# Designing a minibinder for nitrate reductase

The target is nitrate reductase from Alphaproteobacteria, possibly a single domain of it.

Target sequence: MKNLFARRAAPGRAAEVKAWVIQHLALTDDDLVTVAELACHEPGCPPVETVVTVHGSDGSRRTWCVHRALADIDEGDVTTALSGD

Starting binder: SYYLFMDINDESFEFDVSEVPDKEEFAEALKELLKELNLEDKAEKLVETYTPEFEKLLRRLKDQ

All structures here are computed rather than measured, as is every verdict on whether a replacement strengthens, weakens or maintains binding.

## Aromatic side chains around target F5

Step 1. What does F5→M/F26→Y do to the starting binder, the first parent?

Prediction: The rank is about the same, and the parent stays. On the first strand, binder M5 keeps the backbone hydrogen bond and packing with target E37 but gives up target R8 and L70. On the first helix, Y26 loses the phenylalanine's contact with target F5. New contacts elsewhere, including binder A29 with target L4, may compensate.

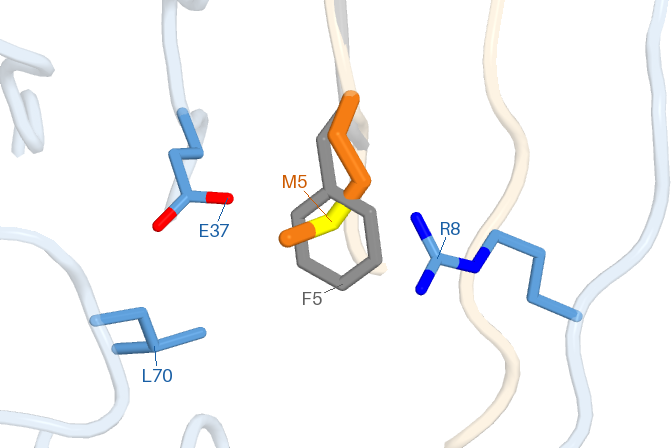
Binder F5→M, with the old side chain in gray, the new one in orange and target R8, E37 and L70 in blue. Only one of the repeated predictions is pictured each time, with dashes for its possible hydrogen bonds; the text follows the consensus of the predictions, so the two can differ.

Step 2. How does F15→V/L57→M compare with the parent?

Prediction: It ranks higher and becomes the parent. Binder V15, on the second strand, still lies against target F5, and M57, on the second helix, still meets target L38. A better hydrophobic fit is plausible, but the unchanged partners do not reveal which replacement helps.

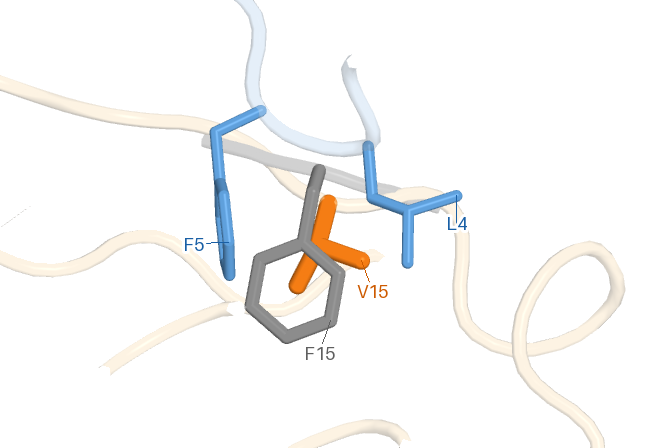
Binder F15→V beside target L4 and F5.

## The second strand and second helix

Step 3. What follows from D10→E/L33→P/K45→L/R60→F?

Prediction: A large predicted loss, so the parent stands. Binder F60 trades a salt bridge with target E49 for contact with target C45 and P46. L45 keeps target H55 but loses target L32, and E10, in a loop, has no stable partner. P33 still touches target F5, though proline may disrupt the first helix. The blame cannot be assigned to any single replacement.

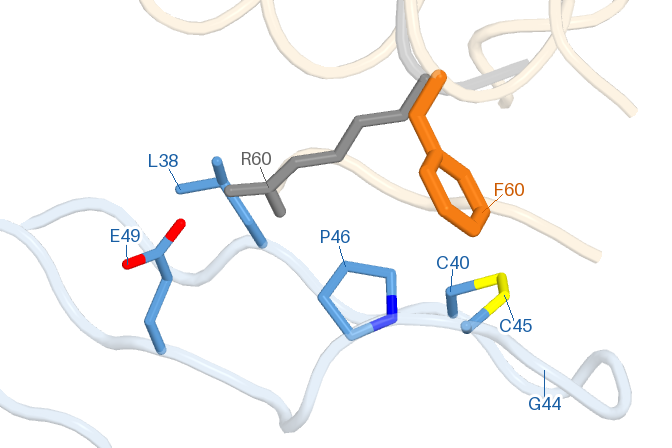
Binder R60→F with target L38, C40, G44, C45, P46 and E49.

Step 4. What is the effect of S12→L alone?

Prediction: The design is predicted to bind more tightly and is carried forward. This second-strand position keeps its backbone hydrogen bond to target R8, and leucine adds packing against target A10 and L70. It probably covers nonpolar surface that serine is too small to reach. Nearby, binder D10 gains a salt bridge to target K18.

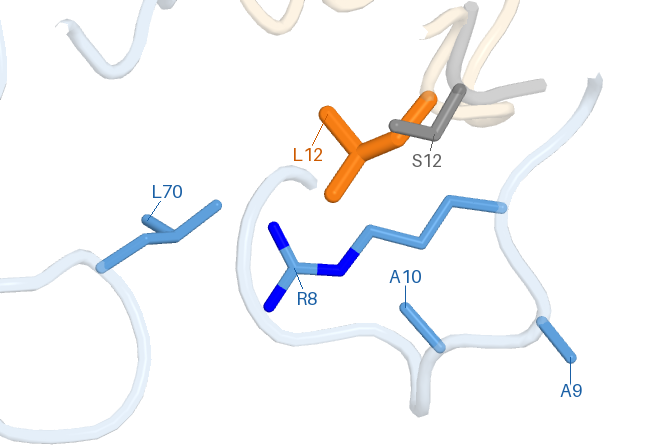
Binder S12→L among target R8, A9, A10 and L70.

Step 5. How does the design respond to K45→E/Y50→R in its second helix?

Prediction: It ranks far lower, and the parent is kept. Binder K45 lies against target L32 and H55, whereas the shorter, acidic E45 makes no lasting contact. Y50 rests on target A36 and hydrogen-bonds to the backbone of target V35, while R50 only touches target T34. Either replacement could loosen the helix from the target's strands.

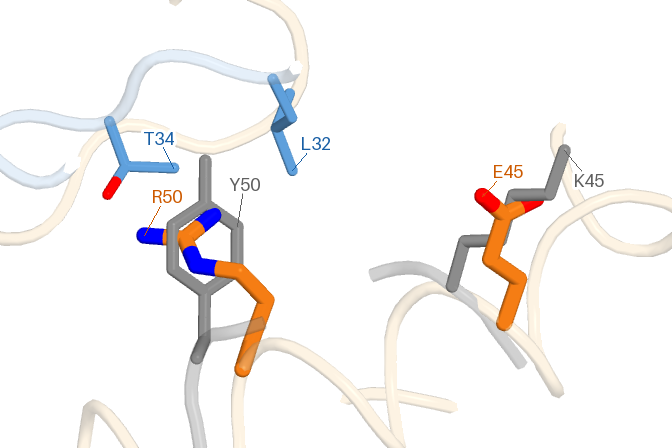
Binder Y50→R/K45→E near target L32 and T34, with the old binder laid onto the new pose.

Step 6. Where does D10→F/L12→E/E48→R/R60→S rank?

Prediction: Far lower than the parent, which remains. Binder F10 loses the salt bridge to target K18, and S60 loses the one to target E49. E12 gains a salt bridge to target R8 and hydrogen bonds to the target backbone at R13 and A14, but abandons target A10 and L70. Binder position 48 only grazes target R61 with either charge. The new polar contacts apparently cannot repay the losses.

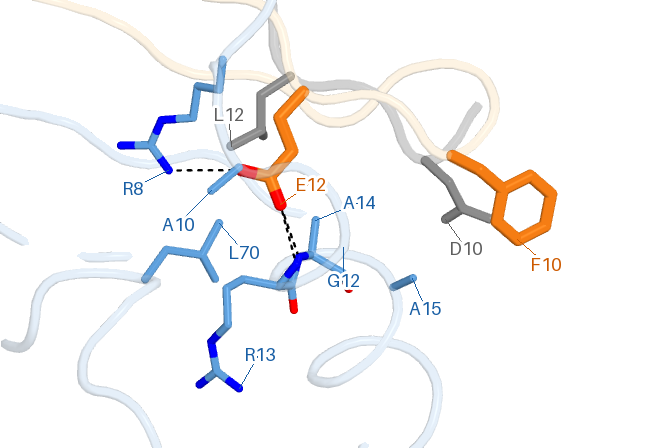
Binder L12→E/D10→F with target residues including R8, A10, R13, A14, A15 and L70.

## The first helix

Step 7. What does E19→N/A29→I change?

Prediction: Predicted binding holds level, and neither replacement is kept. Binder I29 extends alanine's contact with target F5 to target K2 and L4, while loop position 19 still only brushes target L4. Extra contact with the target's N-terminal loop need not mean a better design.

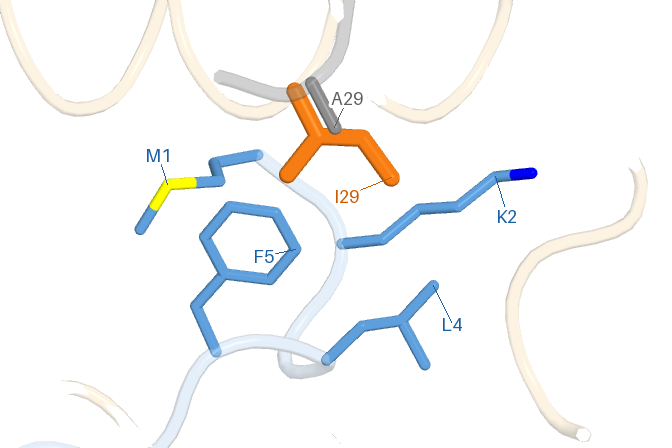
Binder A29→I beside target M1, K2, L4 and F5.

Step 8. How does E11→D/L30→E/E36→T/E48→A fare?

Prediction: It is predicted to bind far more weakly and is dropped. The complex cannot be modelled reliably, so only the parent offers clues. There, binder E11 forms a salt bridge with target R7, L30 and E48 lightly touch target F5 and R61 respectively, and E36 has no regular partner. A charge in place of L30 might disturb the first helix's hydrophobic packing, but this is conjecture.

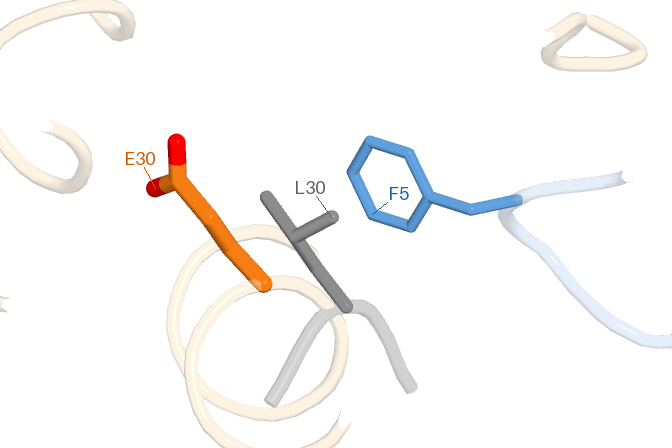
Binder L30→E with target F5.

Step 9. What happens with E32→D?

Prediction: The rank hardly moves, leaving the parent in place. Neither acid at this first-helix position holds a contact with the target, which probably explains why shortening it matters little.

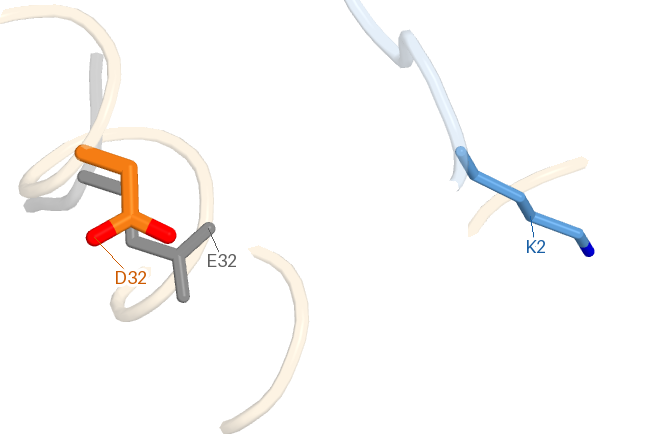
Binder E32→D with target K2.

## The first strand and both helices

Step 10. What comes of Y3→I/M6→V/A27→I/P52→D?

Prediction: A predicted gain, and all four replacements enter the parent. Binder D52 forms a salt bridge with target R61 where proline had no partner, and removing proline may also steady the second helix. On the first strand, I3 gives up target H41 but keeps its backbone bond to target A39, and V6 still meets target F5. I27, like alanine, does not engage the target. D52 is an appealing explanation, but it is never tested alone.

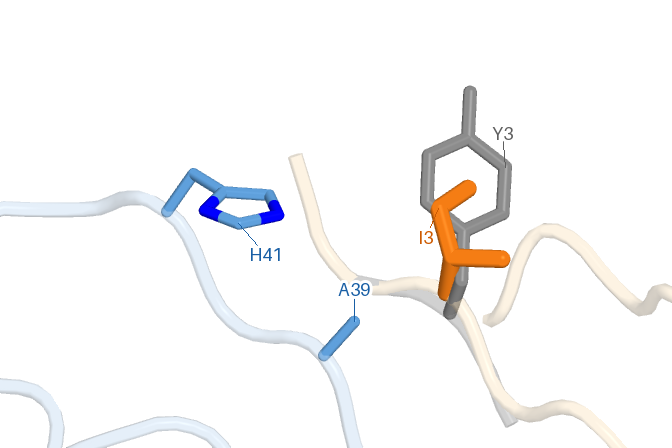
Binder Y3→I beside target A39 and H41.

Step 11. How does A29→D compare with this parent?

Prediction: The two rank alike, so A29 stays. Binder D29 keeps the packing against target L4 and F5 and adds a hydrogen bond to the backbone of that leucine. Together with step 7, this suggests a position tolerant of both bulk and charge.

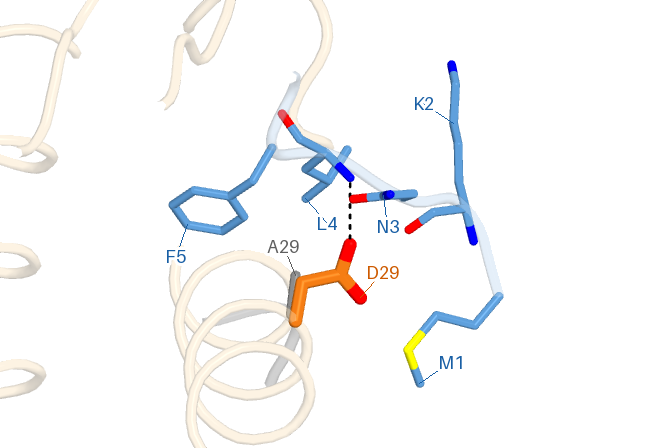
Binder A29→D alongside target M1, K2, N3, L4 and F5.

Step 12. What is the result of E14→R/A29→V/K45→G/Y50→R?

Prediction: The design ranks far lower and is set aside. Binder R14 keeps its backbone bond to target A6 but loses the packing and salt bridge with target R8, now a like charge. G45 has no side chain to lay against target L32 and H55. R50 retains the hydrogen bond to target V35 but loses tyrosine's packing across target T34 to A36. V29 adds contact with target K2. As in step 5, binder positions 45 and 50 change together, so their costs cannot be separated.

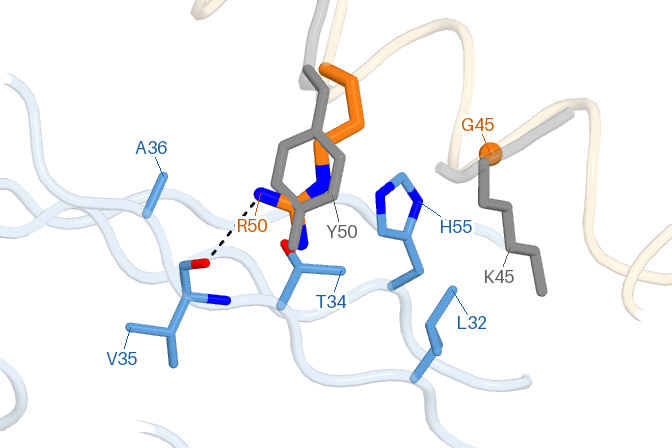
Binder Y50→R/K45→G with target L32, T34, V35, A36 and H55.

Step 13. What does F5→Y/Q64→S do?

Prediction: Binding is predicted to weaken, and the parent is retained. The pose shifts: binder Y5 pairs its backbone with target V35 instead of E37 and lies against target A14, V35 and L70. Binder S1 likewise moves from target H41 to A39, suggesting that the first strand slips in register. At the binder's C-terminus, S64 loses glutamine's hydrogen bond to the backbone of target P43, which may also contribute.

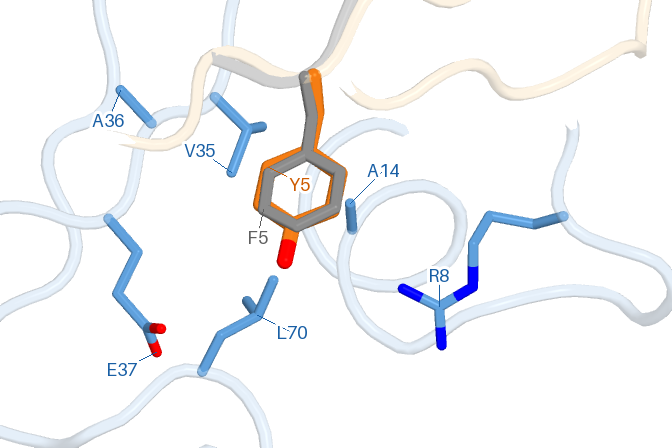
Binder F5→Y with target R8, A14, V35, A36, E37 and L70, the old binder laid onto the new pose.

## Polar contacts and the binder's N-terminus

Step 14. Where does E11→Y leave the design?

Prediction: Roughly level with the parent, which keeps E11. Binder Y11 cannot form the salt bridge with target R7 but still lies against it. Aromatic rings often pair well with arginine, which may make up for the missing charge.

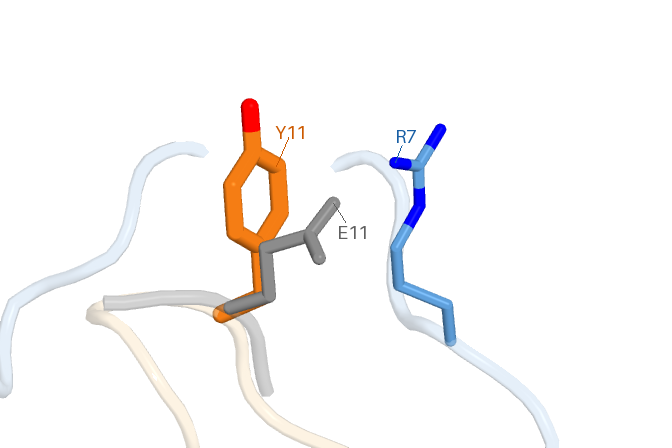
Binder E11→Y beside target R7.

Step 15. How does T49→S affect the rank?

Prediction: There is no clear gain or loss, and T49 remains. Binder S49 preserves the hydrogen bond to target H55, adds one to target T34 and moves its packing from target T53 to T34. The hydroxyl common to both residues may be what this second-helix site uses.

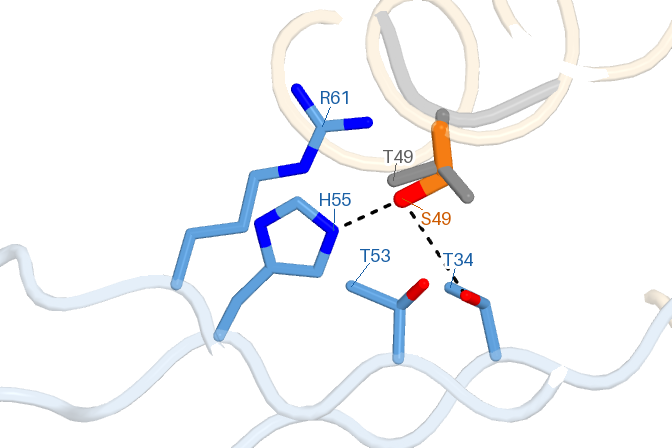
Binder T49→S among target T34, T53, H55 and R61.

Step 16. What follows from Y2→P/K45→Q?

Prediction: The design ranks lower and is not adopted. Binder Y2 rests against target C40 and E42, which P2 only skims, and neighbouring S1 loses its backbone pairing with target H41. Q45 keeps lysine's contacts with target L32 and H55. Proline in the first strand is therefore the likelier cause, though the step does not isolate it.

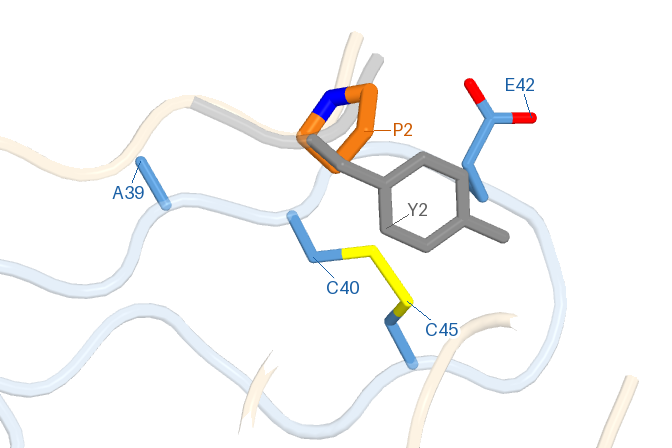
Binder Y2→P with target A39, C40, E42 and C45.

## The interface as a whole

The best design is the parent from step 10, which ranks far higher than the start and carries Y3→I/M6→V/S12→L/F15→V/A27→I/P52→D/L57→M.

Final binder: SYILFVDINDELFEVDVSEVPDKEEFIEALKELLKELNLEDKAEKLVETYTDEFEKMLRRLKDQ

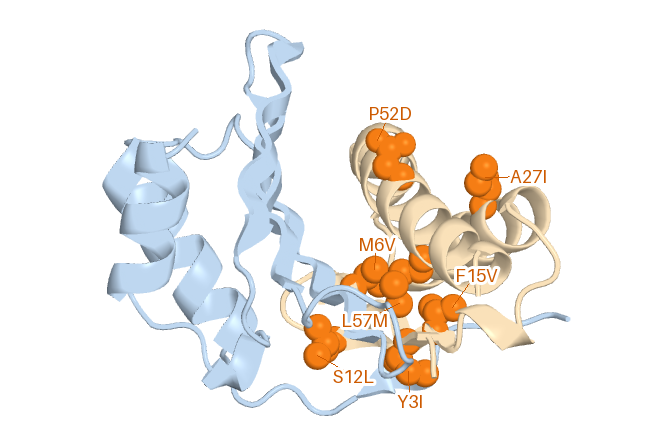
The whole final complex, with the target in pale blue, the binder in pale orange and side chains that differ from the start as orange spheres.

The predictions favor a binder that pairs both strands with the target's backbone. Binder positions 1, 3, 5 and 7 meet target H41, E42, A39, E37 and V35, while positions 12 and 14 meet target R8 and A6. Leucine at binder position 12, reaching target L70, is the only replacement to give a predicted gain alone.

Hydrophobic side chains at binder positions 6, 13, 15, 26, 30 and 33 surround target F5 in the favored design. Its second helix covers the target's strands with a long side chain at 45, a small hydroxyl at 49, tyrosine at 50 and methionine at 57. Charges are complementary: binder D7 and D10 face target K18, E14 faces target R8, E48 and D52 face target R61, and R60 faces target E49.

Binder positions 11, 29, 32 and 49 tolerate the single replacements tried, without benefit. The warnings all come from combined replacements, so each is tentative. The predictions favor keeping proline out of strands and helices, preserving the first strand's register, leaving positions 12 and 30 uncharged, and retaining both the packing of K45 and Y50 and the salt bridges of D10, E14 and R60.